# A helical minibinder on the N-terminal domain of a bacterial ATPase subunit

The target is a bacterial protein annotated as containing the N-terminal domain of an F1/V1/A1 ATPase alpha/beta subunit.

Target sequence: MQDLEAVVRELGQTFRLKGTTAVGDVVLIMVDNPLTMLYGLVTGIERDASRLDEWWHLAMQLLSFPPQHAVWTLRTPQFTGREIFTMGGEKRFVKALDFGGQDGVTGNTIPTVVKKPTLRRIK

Starting binder, 88 residues: SKKEVRKNYDELDKRLFKFLEKRGISKDKIKFLSFLQGMILFYSSGVEDEELEEEFKKIQEEYSKKNPKLKKLFKIQKKIFEILNKLN

Predicted starting complex, target first:
């Protein structure tokens, strides 16, 4: 129980440099019970126009076996990694990785090829 | 088992590569993403394989030289899986 919060605090120190989440970002995803970690690639962020409050559909391609597509409806603090949230009765955490201006992996930033123009996104 | 973990890692690598390549992501970035997910698969399995673990460590060091922030990520990943293995 305490382990998820402690791990998230340590990860938050590592990922604090990227306080936003955008299409094309790689996100670290953690789910409790059992404590599980995986990565996802953000493919879409669209406002849920059916709600008065600010809710967003976060679309992700999960880098799992087999690969899965997921759409989670979250508030901004939740999908930007400022809050641990509950979904389906289990705690979860999502935060975009910041690889620095060098794109610290092997070169340029992750391409926006997975970002598609969504005519229904934000009007 | 050790053999099952390697099989799953190989299949993950193949499927992830094809999937991301279709989306136009560069080979270098695909290799990195496949490596990240492969570490999760290996460490979450609970299987002990000193040879594979050493290979992951070498690759982690190569990436950490290029981006020191990744060193912290790899430490946290390892810590999470030590916790998970303790609970098993």

The site on the target is largely hydrophobic. Its strands supply V26, M37, L38, Y39, L41 and Q61, with loops carrying L63, F65 and P67 in one region and L97, D98 and F99 in another. A helical stretch adds V7, E10, L11 and T14, followed by F15. The binder covers this surface with helices 1, 2 and 4.

Every structure and outcome here is a computer prediction, with nothing measured. Each trial introduces mutations into the template, the best binder so far, and is compared with it.

## The aromatic patch and the edge of helix 1

Trial 1, R23E/M39Q/L73Y, is predicted to boost binding greatly and becomes the template. Binder L73 in helix 4 touches only target F15, whereas the tyrosine reaches F15, Y39, L97 and F99 and hydrogen-bonds to Y39. A large ring with a polar tip plausibly suits this aromatic patch. Binder position 23 only grazes target Q61 either way, and position 39 has no stable contact. Y73 is thus the likeliest contributor, though it is not tested alone and the binder also repositions.

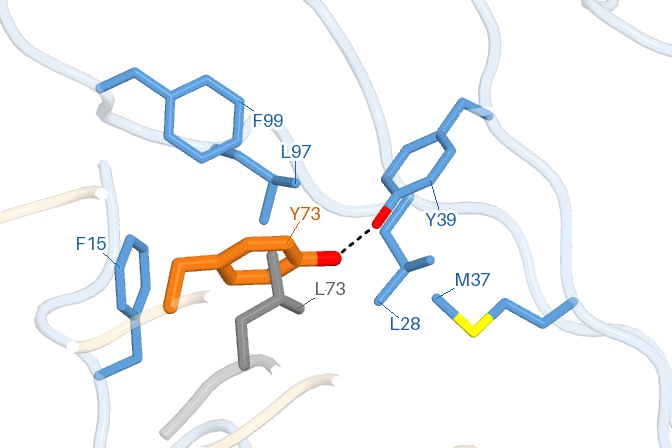
L73Y among target F15, Y39, L97 and F99, with the old side chain gray, the new one orange and target residues blue. Here and below, any dashes link polar atoms that lie close in one sampled model; the description keeps to bonds found in a majority of the models.

In trial 2, F19P/I40M/K69W, predicted affinity is lower, and the template stays. Proline gives up the contacts of binder F19 with target Q61 and P67, and may distort helix 1. W69 trades a salt bridge to target D98 for contact with F15 and F99, while M40 keeps the partners of I40. Either the proline or the lost charge pair could be responsible.

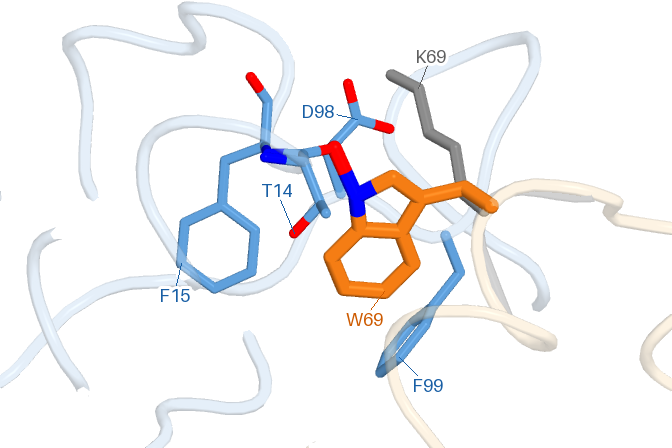
K69W near target F15, D98 and F99, with the old binder laid onto the new pose.

Trial 3, F32Y alone, ranks far lower and is discarded. Binder F32 in helix 2 rests against target F99 and V105. With tyrosine, no reliable bound arrangement emerges, so there are no new contacts to read. Since only a hydroxyl is added, a reasonable inference is that this nonpolar spot has no room or partner for it.

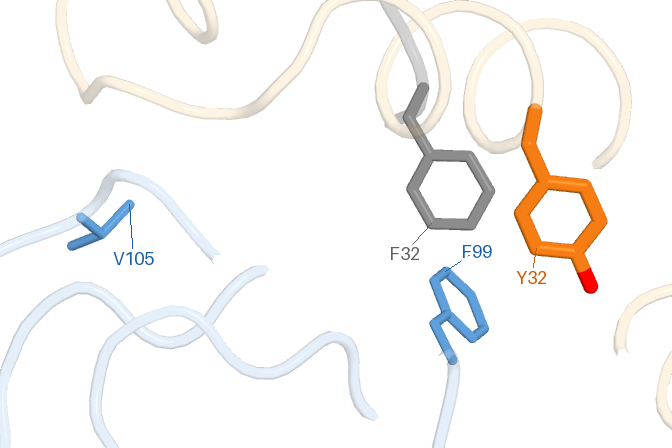
F32Y with target F99 and V105.

With F19I in trial 4, predicted binding is improved, and the mutation is carried forward. Isoleucine touches the same target residues as phenylalanine, Q61 and P67, while the binder settles a little differently. The contacts do not explain the gain, though a compact hydrophobic side chain may fit this edge better than a ring.

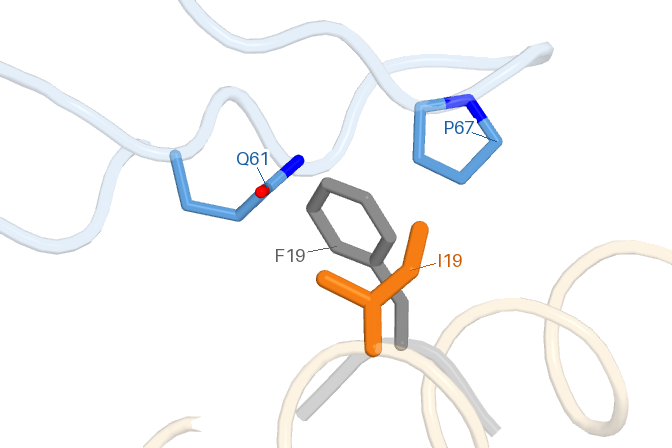
F19I beside target Q61 and P67, with the old binder laid onto the new pose.

## Helices 1, 2 and 4 around target Y39

Trial 5, L16I/K66N/Y73H, leaves predicted binding essentially unchanged and is not kept. Binder H73 preserves the tyrosine's contacts with target L97 and F99 and hydrogen-bonds to Y39, so another polar ring seems workable in this combination. I16 holds target L63 but loses P67, and N66 drops a marginal contact with T106. Binder L12 now reaches target P67, which may compensate.

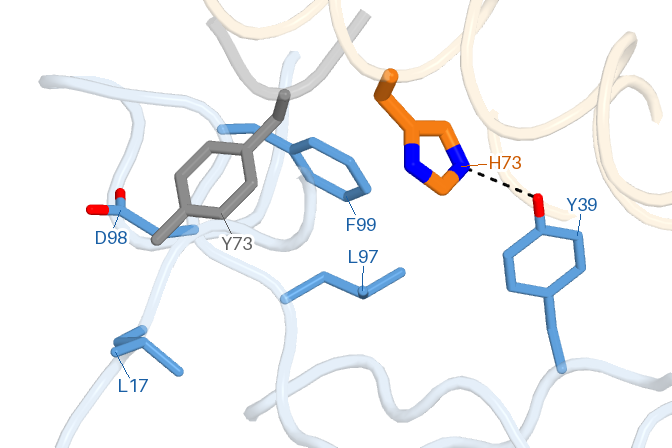
Y73H with target Y39, L97, D98 and F99.

F81Y, in trial 6, ranks about level with the template, which stays. Binder F81 only brushes target M37, whereas tyrosine lies against it and hydrogen-bonds to its backbone. Meanwhile binder L87 loses target L35. A new hydrogen bond need not pay, perhaps because it replaces bonds that both partners could make to water.

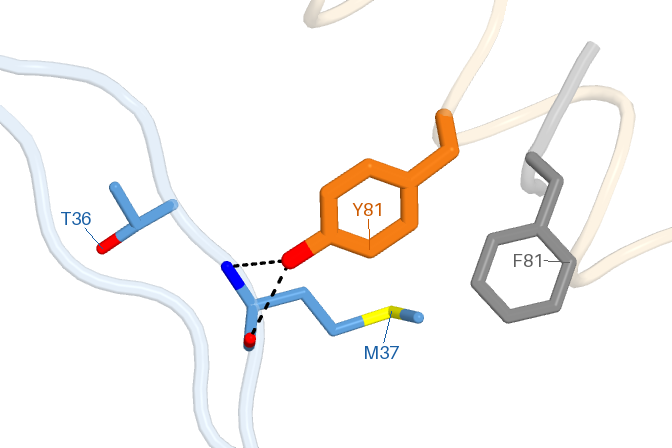
F81Y next to target T36 and M37.

The binder in trial 7, L20I/K31R/F32Y, is predicted to bind much more weakly and is set aside. Y32 still meets target F99 but loses V105, and helix 1 slips, with binder L16 and I19 both leaving target P67. Neither I20 nor R31 holds a lasting contact. F32Y is the main suspect, given its effect alone.

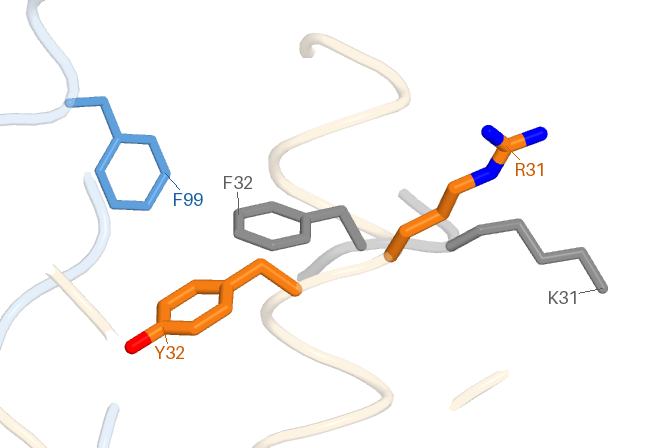
F32Y and K31R with target F99, the old binder laid onto the new pose.

For trial 8, E11K/L16I/I25M, predicted binding is reduced, so the template is retained. All three positions loosen their hold on the target: K11 only skims F65, I16 again loses P67, and M25 scarcely reaches L41, which I25 sits against. Because L16I also appears in the neutral trial 5, the other two mutations may matter more, but they are not separated.

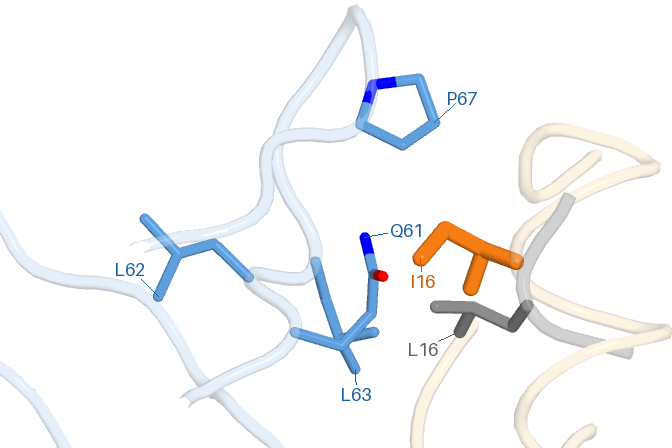
L16I near target Q61, L63 and P67.

## Helix 2 and the target's C-terminal stretch

Trial 9, D13E/D28S/Q77N, makes no appreciable difference to predicted affinity and is not adopted. Binder S28 hydrogen-bonds to the backbone of target I110, where D28 has no stable partner. The shorter N77 keeps the hydrogen bond to target Y39 but no longer reaches M37, and position 13 stays out of contact. Binder I40 and L70 also lose target L38 and F99, respectively, so gains and losses may cancel.

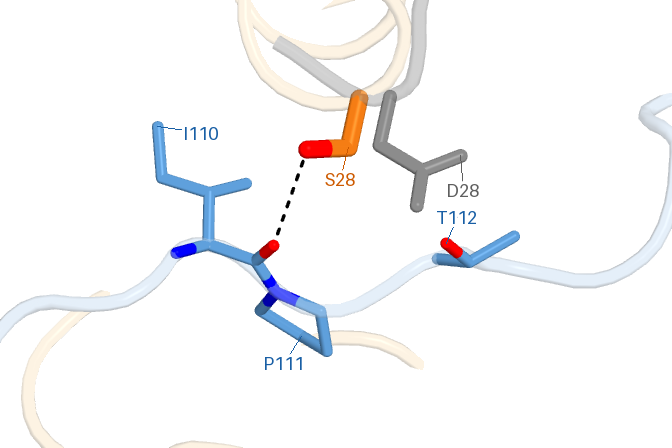
D28S by target I110, P111 and T112, with the old binder laid onto the new pose.

Trial 10 pairs the mutations L12I/F32Y, and predicted affinity is far lower; neither is kept. Binder I12 touches target F65 just as leucine does. Y32 once more retains target F99 without V105, and binder Q37 loses its hydrogen bond to the backbone of target Y39. The result fits the idea that the added hydroxyl disturbs the seating of helix 2.

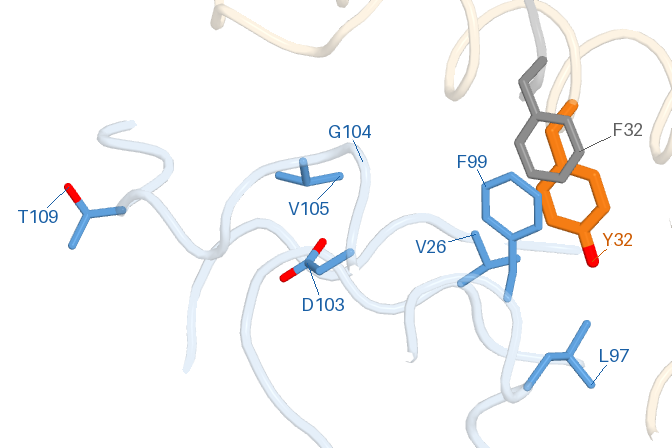
F32Y amid target V26, L97, F99 and V105.

In trial 11, K31R/L36K is predicted to diminish binding sharply and is dropped. The complex cannot be placed with confidence. In the template, binder K31 has no regular target partner, but L36 lies against the rings of target Y39 and F99. Putting a charge into that nonpolar contact is the probable cause, although L36K is not tested alone.

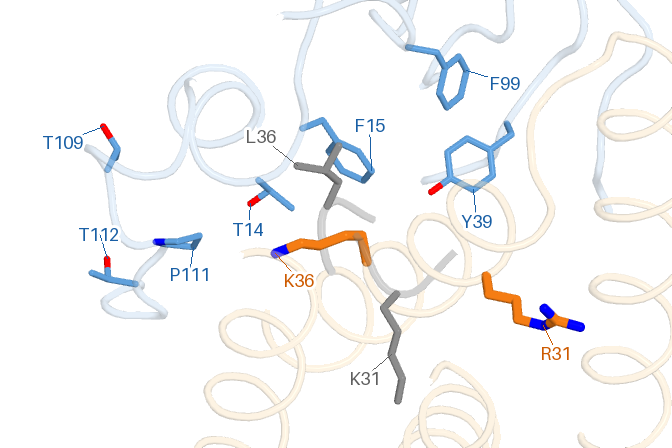
L36K and K31R, with target residues including F15, Y39 and F99.

Predicted binding is effectively unchanged by Y9E in trial 12, and the template stands. Binder Y9 just grazes target V114, while glutamate contacts L119 and hydrogen-bonds to its backbone. At the same time, binder N8 and E11 leave target F65. Reaching the target's tail may simply exchange one set of contacts for another.

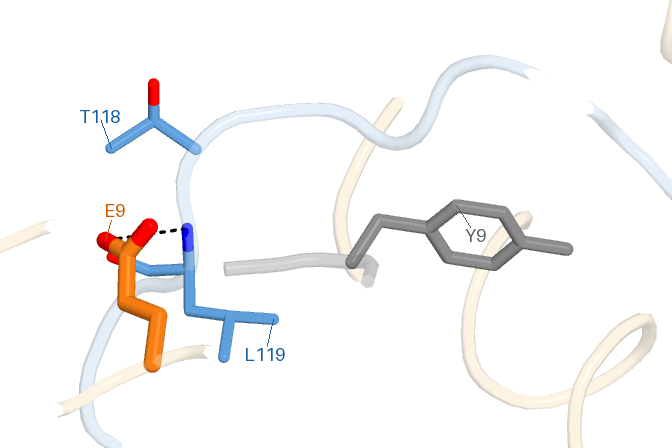
Y9E with target T118 and L119, the old binder laid onto the new pose.

## Helices 2 and 4, from target V7 to F99

Trial 13, S34T/I83T, ranks higher and becomes the template. Binder position 34 has no stable target contact with either side chain, and T83 only brushes target V7, which I83 rests against. The binder moves, bringing its K72 onto target F15 and taking its L87 off target L35. These contacts offer no clear explanation, and neither threonine can be credited separately.

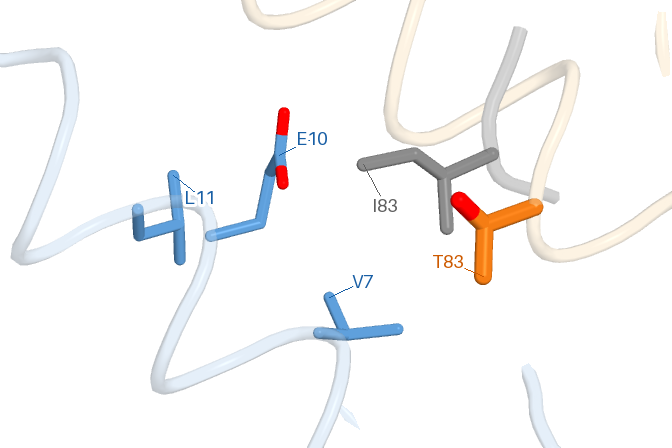
I83T near target V7, E10 and L11.

With N8I/F32V in trial 14, predicted binding is greatly reduced, and both are left behind. Binder I8 keeps the contact that N8 makes with target F65, but V32 no longer reaches target F99. Binder N67 and K69 lose their hold on F99 too, although K29 and L33 move onto it. Valine is probably too short to replace the ring.

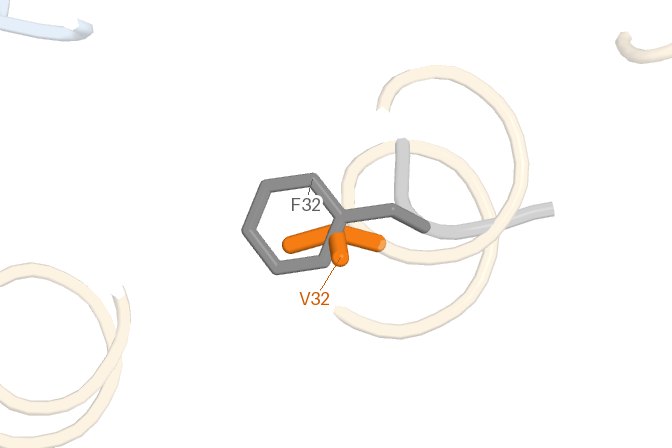
F32V with the old binder laid onto the new pose and no target residue close enough to be drawn.

Predicted affinity is much lower in trial 15, E23W/K69M/K79H, which is not carried forward. Two salt bridges disappear. M69 leaves target D98 and F99 for R16, and H79 keeps only a hydrogen bond to target E10. W23 adds a contact with target T43. Together with trial 2, this suggests that helix 4 benefits from positive charges facing the target's acidic residues, though neither lysine is tested alone.

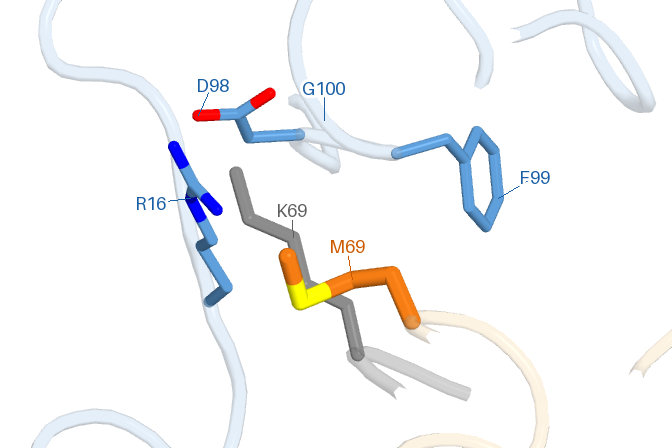
K69M with target R16, D98, F99 and G100.

## The binder's faces toward target Y39 and F65

Trial 16, L12E/F32M/Y73F, ranks lower, leaving the template in place. Binder F73 retains the tyrosine's ring contacts but cannot hydrogen-bond to target Y39. M32 still touches target F99. E12 stays against target F65, placing a charge by the ring, while binder N8 and E11 lose that contact. Any of the three mutations could contribute.

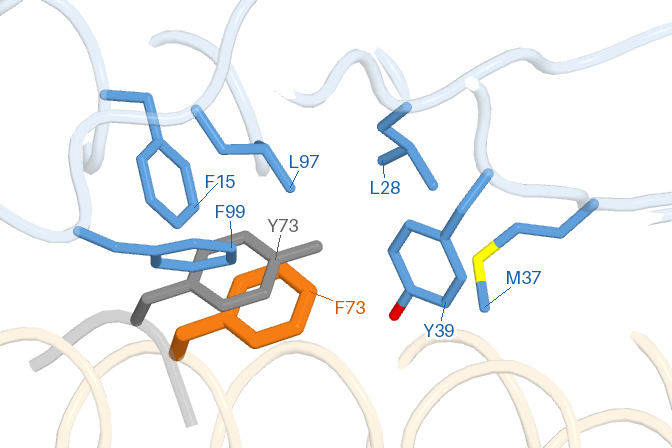
Y73F among target F15, Y39, L97 and F99.

Y73H/N88F, in trial 17, is predicted to bind more weakly and is not retained. Binder H73 keeps the tyrosine's partners, including the hydrogen bond to target Y39, while F88 loses the faint contact of N88 with target L35. Along helix 4, K72 and I76 leave target F15 and L84 leaves target M37. Histidine is tolerated in trial 5, so the decline may reflect N88F or the different template.

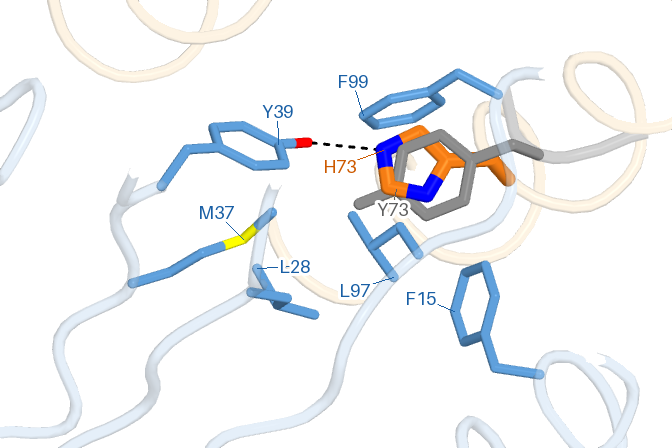
Y73H with target F15, M37, Y39, L97 and F99.

Trial 18 tests L12T alone, and predicted affinity is lower, so leucine stays. Binder T12 extends the contact from target F65 to P66 and P67, but the binder shifts and its N8 and E11 lose F65. Leucine's length and nonpolar surface may seat helix 1 better against this loop. Touching more residues does not guarantee a better fit.

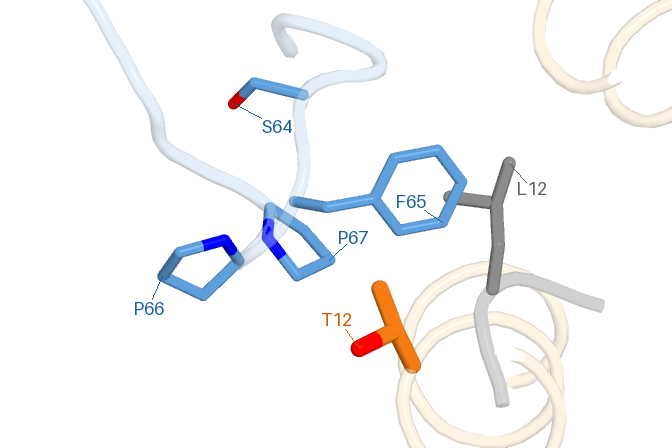
L12T along target S64, F65, P66 and P67, with the old binder laid onto the new pose.

In trial 19, L36F is predicted to diminish binding strongly and is discarded. Phenylalanine keeps target Y39 and F99 and adds L97. However, binder Y73 loses its hydrogen bond to target Y39, K69 loses target F99 and I40 loses target L38. The ring probably crowds its neighbors. Taken with L36K, this points to a position that needs both moderate size and nonpolar character.

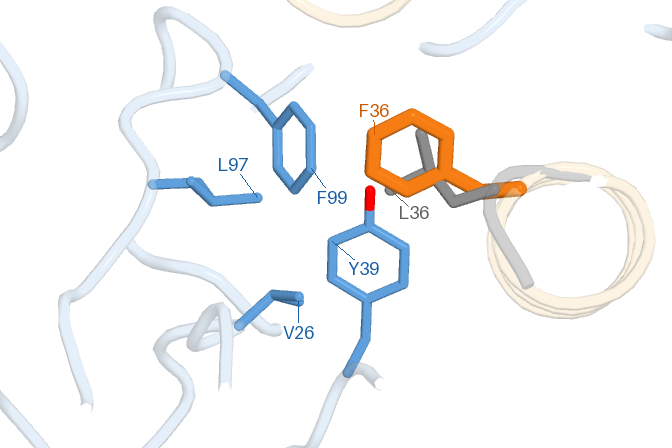
L36F with target V26, Y39, L97 and F99.

## What this target wants from a binder

The best design is the template from trial 13, carrying F19I/R23E/S34T/M39Q/L73Y/I83T. It ranks far higher than the starting binder, and its interface is modelled with confidence.

Final binder: SKKEVRKNYDELDKRLFKILEKEGISKDKIKFLTFLQGQILFYSSGVEDEELEEEFKKIQEEYSKKNPKLKKYFKIQKKIFETLNKLN

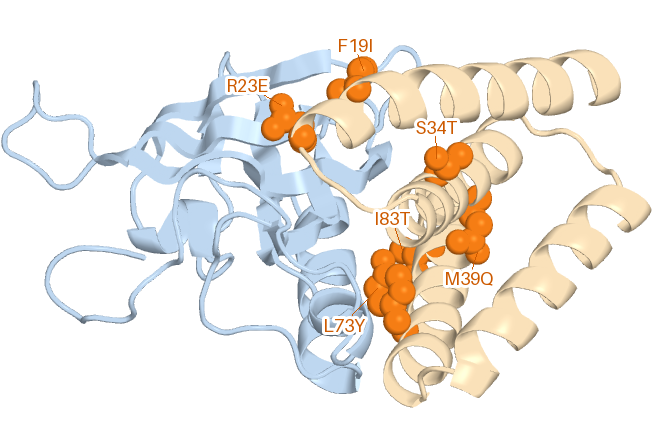
The whole final complex, with the target pale blue, the binder pale orange and side chains that differ from the start as orange spheres.

The predictions favor a closely fitted core around target F15, Y39, L97 and F99. On the binder, that means phenylalanine at 32, leucine at 36 and a ring that can hydrogen-bond at 73, with tyrosine the best supported. Binder Q37 and Q77 add hydrogen bonds to target Y39, while L33 and I40 cover nearby nonpolar surface.

Around this core, the predictions favor aliphatic side chains on helix 1: L12 against target F65, L16 against L63 and P67, and I19 against Q61 and P67. They also appear to favor binder K69 and K79 opposite target D98 and E10, although that evidence comes from combined mutations.

The changes to avoid, by these predictions, are a hydroxyl or a short side chain at binder position 32, a ring or a charge at 36, threonine at 12, and probably proline within helix 1. Extra hydrogen bonds at the margins, from positions 9, 28 and 81, bring no predicted gain in binding.